# Side-chain substitutions in a minibinder against a bacterial HotDog ACOT-type domain

The target was a bacterial HotDog ACOT-type domain-containing protein.

Target sequence: MTNPLRNPVLRVVPGPADINSNGHIFGGWVLSQMDIAGGIVAASVCQGPCATVAIDAMQFIAPIHLRDIISVYAEVEKRGRTSVGIRVEVVATRGYHHEQIKVTSGLFTFVALDEDMRPRPLPAA

Starting minibinder sequence: PKLSISIDAKKNILSLKIDPEDGDISLEEAEQIISDKSEEIEENASGDTAEVLQEVLDFALKKFKELSS

In silico complex, binder last:
């Protein structure tokens, strides 16, 4: 049973072009969804432009299947002087019984940028 | 920016770092790093694992370009 109080940043269904003919996922698609979700949260913290500068120890635990509903969760885990670490987790909801399958997770680090694309301090919390 | 990539193909674990404060490498140098890692993947992984890791390399180059522009 899903936790009804936990809201994903993204809820998407992969299209046929994102999944091969055998129903296997491409890691690039998943990574892009995680980067988008993490970036949404990070932009709120940075109050301006930011960019992904690191992904730590990301594991691809389970494949995504056609017709899965993909939920991407992203939460601030740490703040540095110019950067924010966002914990990103991907869960698939599968079938009419709504089985929950962990797909992947990772720590995405974003840096706040100035107009010259250089790191700048985060605004005060 | 400087590009660093670490891959453990047996565990499907990767780490990627694009450090905007640690010198600037050229796009050509970044593409060479990507090419070298692509060969490493082909030598050490196969099937879906290799496909996933190659797609991560595409992502890494995209992010490098975003920081370099």
């Amino acid at each position: 049973m899903t936790n009804p109080l936990r809201n994903p940043v993204l809820r998407v269904v992969p299209g046929p072009a994102d999944i091969n003919s055998n129903g296997h996922i491409f890691g690039g698609w998943v990574l892009s969804q995680m980067d988008i979700a993490g970036g949404i949260v990070a932009a709120s913290v940075c109050q301006g432009p930011c960019a992904t500068v690191a992904i730590d120890a990301m594991q691809f635990i389970a494949p995504i299947h056609l017709r899965d509903i993909i939920s991407v969760y992203a939460e601030v885990e740490k703040r540095g002087r110019t950067s924010v670490g966002i914990r990103v987790e991907v869960v698939a909801t599968r079938g009419y019984h709504h089985e929950q399958i962990k797909v992947t997770s990772g720590l995405f680090t974003f840096v706040a940028l100035d107009e010259d694309m250089r790191p700048r301090p985060l605004p005060a919390a | 920016p400087k590009l660093s990539i670490s891959i453990d193909a047996k565990k499907n674990i990767l780490s990627l770092k694009i450090d905007p404060e640690d010198g600037d490498i050229s796009l050509e140098e970044a593409e060479q790093i990507i090419s070298d890692k692509s060969e490493e993947i082909e030598e050490n992984a196969s099937g879906d694992t290799a496909e996933v890791l190659q797609e991560v390399l595409d992502f890494a180059l995209k992010k490098f370009k975003e920081l370099s522009s």

All structures and effects on binding described here were predicted by computation rather than measured, and the real proteins may behave differently.

## 1. D48->Y + E55->W

Within the binder, D48->Y + E55->W did not appreciably alter predicted affinity, and the starting design remained the parent sequence. In the binder's second helix, D48 had hydrogen-bonded to target H24, whereas tyrosine lay against target A62 and P63. Tryptophan gave up the hydrogen bonds from binder E55 to the backbone of target G27 and G28, resting instead on target N20, F26 and G27. Aromatic packing may have offset the lost polar interactions.

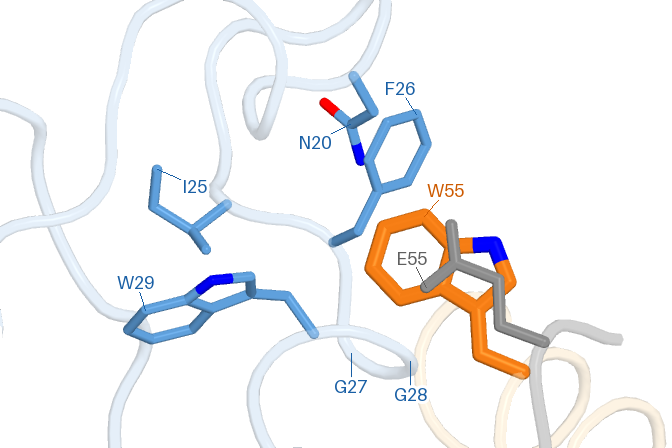
Binder E55->W, with the old side chain in gray, the new one in orange, and target N20, I25, F26, G27, G28 and W29 in blue. Dashes in these pictures mark polar contacts in a single prediction; the text follows the consensus of the predictions, so the two can differ.

## 2. L16->V + E55->G

The computed verdict on L16->V + E55->G was essentially unchanged binding, and the pair was not retained. On the binder's second strand, valine preserved the backbone hydrogen bond with target I55 but lost leucine's packing against it. Glycine removed the glutamate's hydrogen bonds and only grazed target G28 and L31. The contacts did not explain why these losses were tolerated.

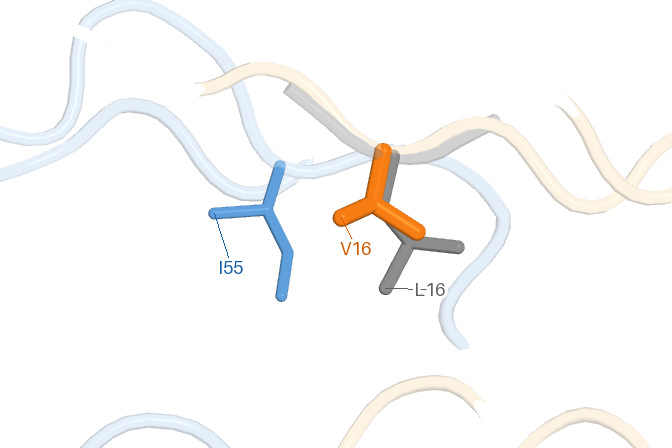
Binder L16->V beside target I55.

## 3. N12->S + K63->E

N12->S + K63->E made modelled binding little different, so the parent sequence stood. Binder N12 had only brushed target F60, while serine packed against it and formed a backbone hydrogen bond. Binder K63 had made a salt bridge with target D35, and glutamate placed a like charge there. A gain and a loss may have cancelled.

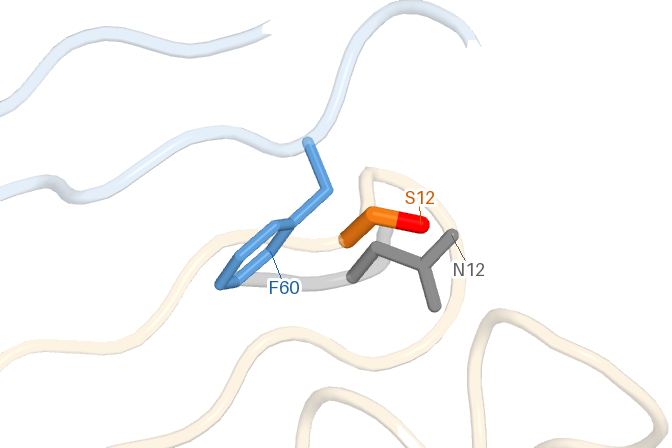
Binder N12->S beside target F60.

## 4. L16->V

Applied to the parent sequence, L16->V was predicted to be binding-neutral and was not kept. The shorter side chain again lost its contact with target I55 while the backbone bond persisted, and binder S15 gained a hydrogen bond to target D56. In this background, leucine's extra reach appeared dispensable.

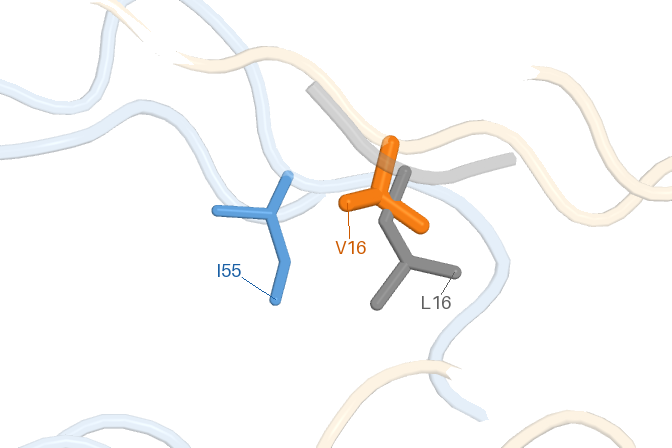
Binder L16->V next to target I55.

## 5. N12->V + E66->D

Introducing N12->V + E66->D was expected to leave binding intact, and the parent sequence was unchanged. Like serine, valine at binder position 12 gained packing and a backbone hydrogen bond with target F60. Aspartate lost the marginal contact between binder E66 and target M117. Closer engagement of target F60 again came with no net benefit.

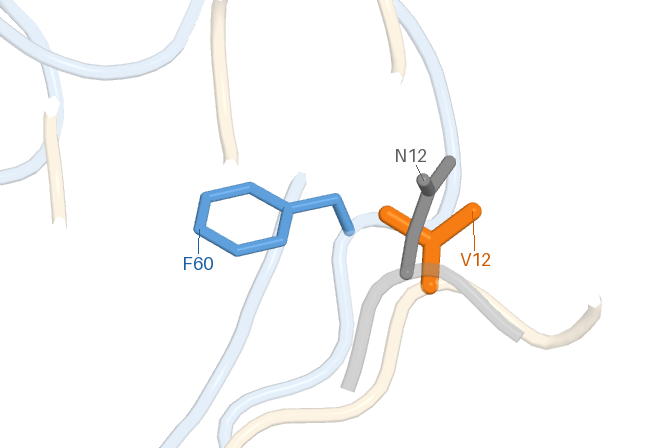
Binder N12->V alongside target F60.

## 6. L16->V + E55->N

The binder with L16->V + E55->N was predicted to bind about as avidly as the parent sequence and was set aside. Valine kept only the backbone bond to target I55. Asparagine, shorter than glutamate, touched target G27 without reproducing the hydrogen bonds to target G27 and G28, again suggesting that the starting design could manage without them.

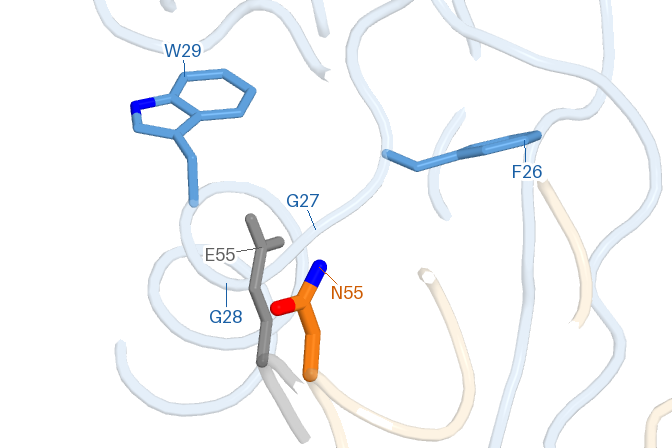
Binder E55->N with target F26, G27, G28 and W29.

## 7. F59->N

Within the binder, the F59->N substitution decreased predicted affinity and was discarded. The phenylalanine had extended from the second helix onto target L31, D35 and I55. The candidate could not be placed reliably on the target, so its contacts were unknown. A small polar amide was probably a poor replacement for a ring covering hydrophobic side chains.

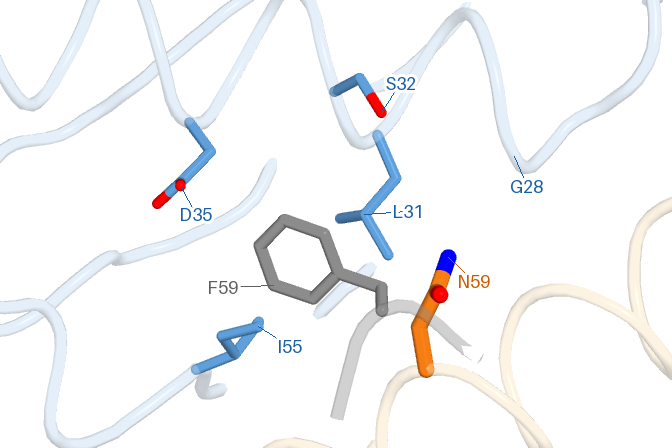
Binder F59->N with target G28, L31, S32, D35 and I55.

## 8. L16->I + V52->N

The computed verdict on L16->I + V52->N was greatly improved binding, and this candidate became the parent sequence. Isoleucine retained both the backbone bond and the packing with target I55. Asparagine, in the binder's second helix, preserved valine's contacts with target G27 and F60 and added a hydrogen bond to the backbone of that glycine. Binder E51 also came to rest against target F26.

Glycine leaves its backbone accessible to polar partners, so the new bond was a plausible source of the gain, although neither substitution was tested alone.

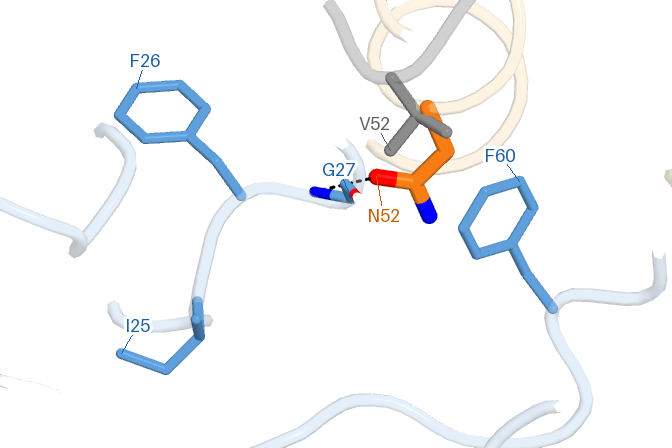
Binder V52->N with target I25, F26, G27 and F60.

## 9. E21->D + K63->I

E21->D + K63->I made no clear difference to predicted binding and was not carried forward. Shortening binder loop residue E21 loosened its contact with target P119. Isoleucine gave up lysine's salt bridge with target D35 but kept contact with target T52 and reached target V53, so additional packing may have compensated for the lost charge pair.

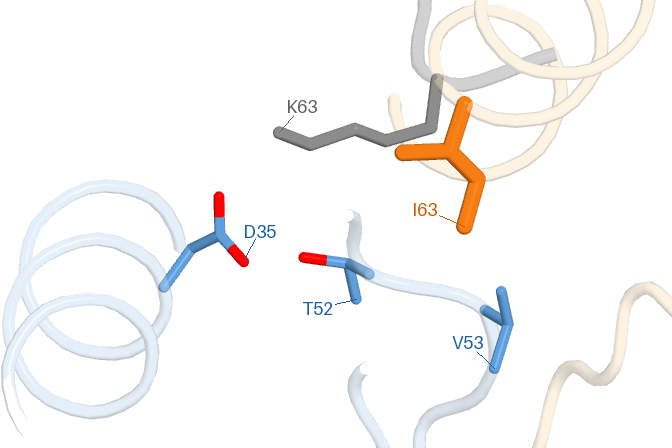
Binder K63->I with target D35, T52 and V53.

## 10. E21->H + N52->Y

Applied to the parent sequence, E21->H + N52->Y strongly disfavored modelled binding and was rejected. Histidine stayed against target P119 and added a hydrogen bond to the backbone of target M117. Tyrosine reached target M58 and T104 but lost asparagine's bond to the target G27 backbone. Binder I16 and P20 also lost their packing on target I55 and V53, respectively. The bulky ring may have disturbed the fit, although its effect could not be separated from that of histidine.

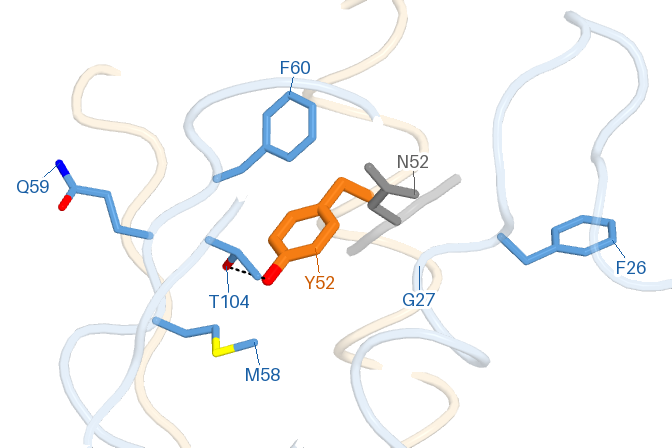
Binder N52->Y with target F26, G27, M58, Q59, F60 and T104.

## 11. K11->E + P20->I

Introducing K11->E + P20->I raised predicted binding, and both loop substitutions entered the parent sequence. Binder K11 had made no persistent target contact, and glutamate only skimmed target Q59. Binder P20 had rested on target V53, whereas isoleucine spanned target V53 and P119. Fuller coverage of this nonpolar patch was a reasonable explanation, though the charge reversal may also have contributed.

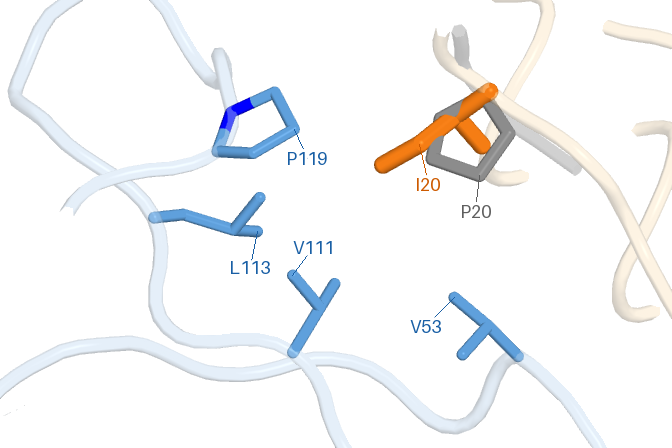
Binder P20->I with target V53, V111, L113 and P119.

## 12. N12->Y + L67->S

The binder with N12->Y + L67->S was expected to bind far less avidly than the parent sequence and was dropped. By this stage binder N12 packed against target F60 and hydrogen-bonded to its backbone, while tyrosine made only glancing contacts. Serine removed the light contact of binder L67 with target A51, T52 and V53. Either loss could have mattered.

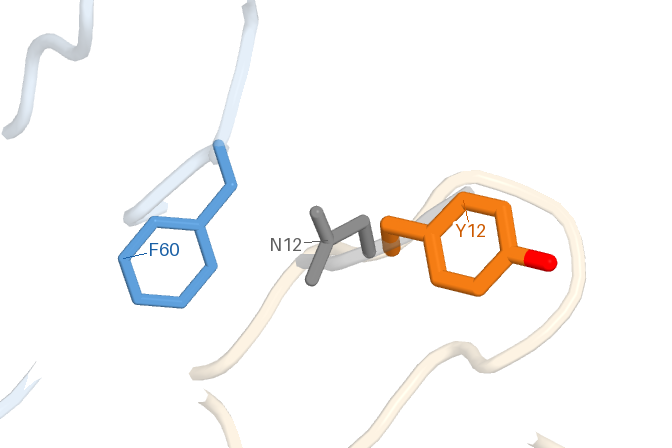
Binder N12->Y beside target F60.

## 13. V56->G

Within the binder, V56->G increased predicted affinity and was adopted into the parent sequence. Valine had lain against target L31 and F60, whereas glycine scarcely reached the former. Binder L53 now met target F60, and binder E11 gained a backbone hydrogen bond to target Q59. Glycine usually destabilizes a helix, but removing the side chain here may have let neighboring residues settle more favorably.

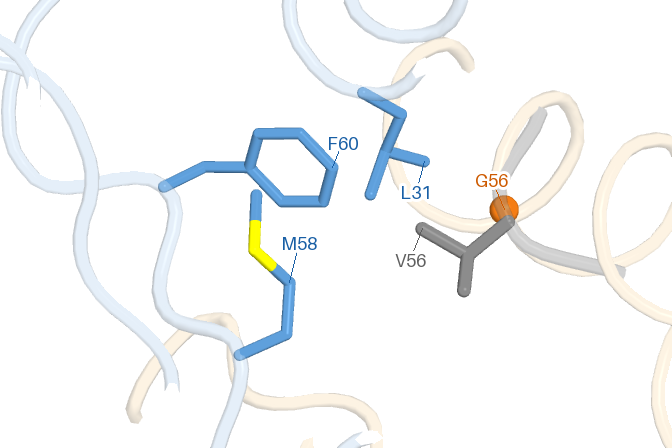
Binder V56->G with target L31, M58 and F60.

## 14. E55->I

The computed verdict on E55->I was sharply reduced binding, so glutamate stayed. Isoleucine touched target G27, but its side chain could not hydrogen-bond to the backbone there. Packing of binder I16 on target I55 and of binder N52 on target G27 also disappeared. Since tryptophan, glycine and asparagine had been tolerated in earlier pairs, either the interface had come to depend on glutamate or the β-branched isoleucine may have fitted especially poorly.

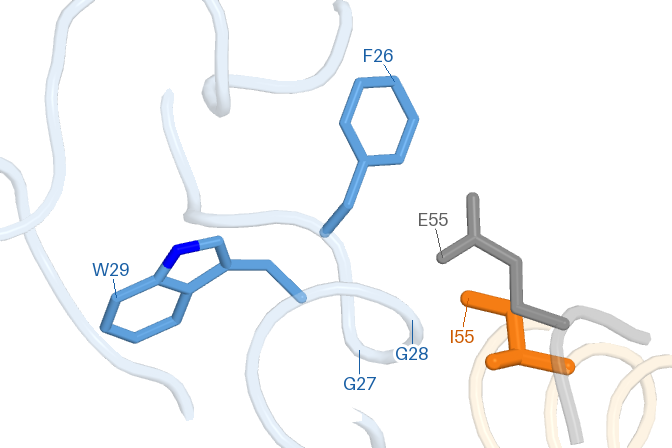
Binder E55->I with target F26, G27, G28 and W29.

## 15. I13->F + I16->V

I13->F + I16->V made predicted binding much weaker, and neither strand substitution was kept. Binder I13 had contacted target A57 and Q59, while phenylalanine retained only the former. Valine once more lost the packing against target I55. Its earlier neutrality cast suspicion on phenylalanine, but valine had then replaced leucine in a different background, leaving the cause unresolved.

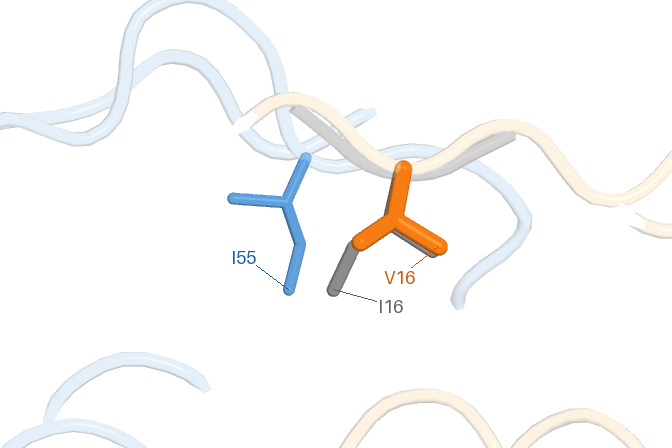
Binder I16->V beside target I55.

## 16. I13->P

Applied to the parent sequence, I13->P strongly disfavored computed binding and was not retained. The binder shifted, with proline contacting target Q59 and I61 instead of A57 and Q59. Binder E11 and N12 lost their hydrogen bonds to target Q59 and F60. Proline lacks an amide hydrogen and restricts backbone geometry, so it probably distorted the strand pairing.

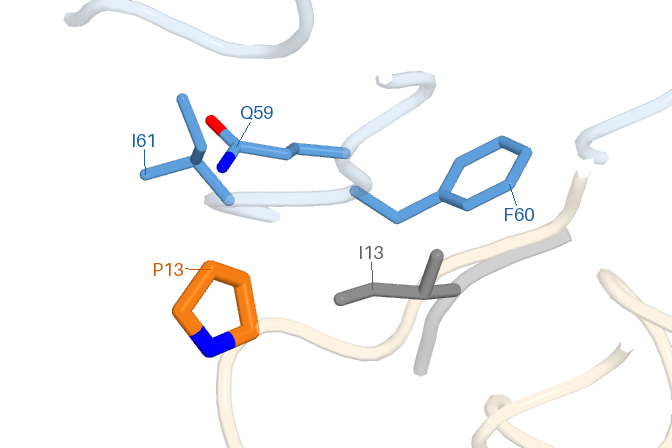
Binder I13->P with target Q59, F60 and I61, the old binder superimposed on the new pose.

## The final design and the target's preferences

The best design was candidate 13, which carried K11->E + L16->I + P20->I + V52->N + V56->G and was predicted to bind far better than the starting design.

Final sequence: PKLSISIDAKENILSIKIDIEDGDISLEEAEQIISDKSEEIEENASGDTAENLQEGLDFALKKFKELSS

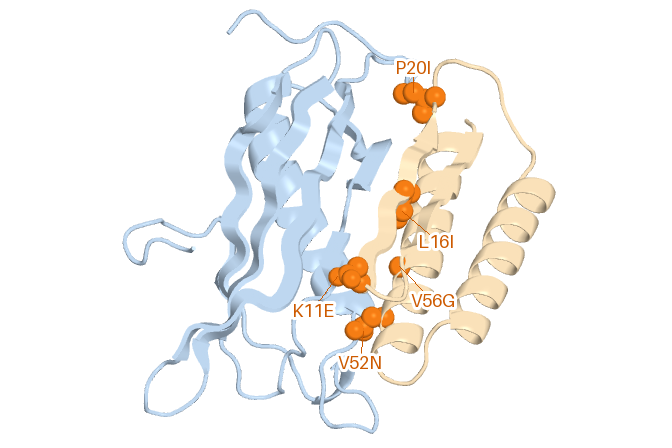
The whole final complex, with the target in pale blue, the binder in pale orange, and side chains differing from the start as orange spheres.

The predictions favored a binder strand paired through the backbone at positions 12, 14, 16 and 18 with target F60, M58, I55 and V53. Isoleucines at binder positions 13, 16, 18 and 20 supplied aliphatic packing along this edge and onward to target P119, while binder N12 offered a compact polar partner for the target F60 backbone.

On the binder's second helix, the predictions favored hydrogen-bonding side chains at N52 and E55, facing the backbone of target G27 and G28, with binder D48 and E51 engaging the loop around target N20. They also favored glycine at binder position 56 and a hydrophobic ring at 59, over target L31 and I55. The salt bridge from binder K63 to target D35 appeared replaceable.

The clearest binder residues to avoid were proline at 13, asparagine at 59 and, in the final background, isoleucine at 55. Large aromatics at binder positions 12, 13 and 52 also accompanied steep predicted losses, although each was tested only alongside a second substitution.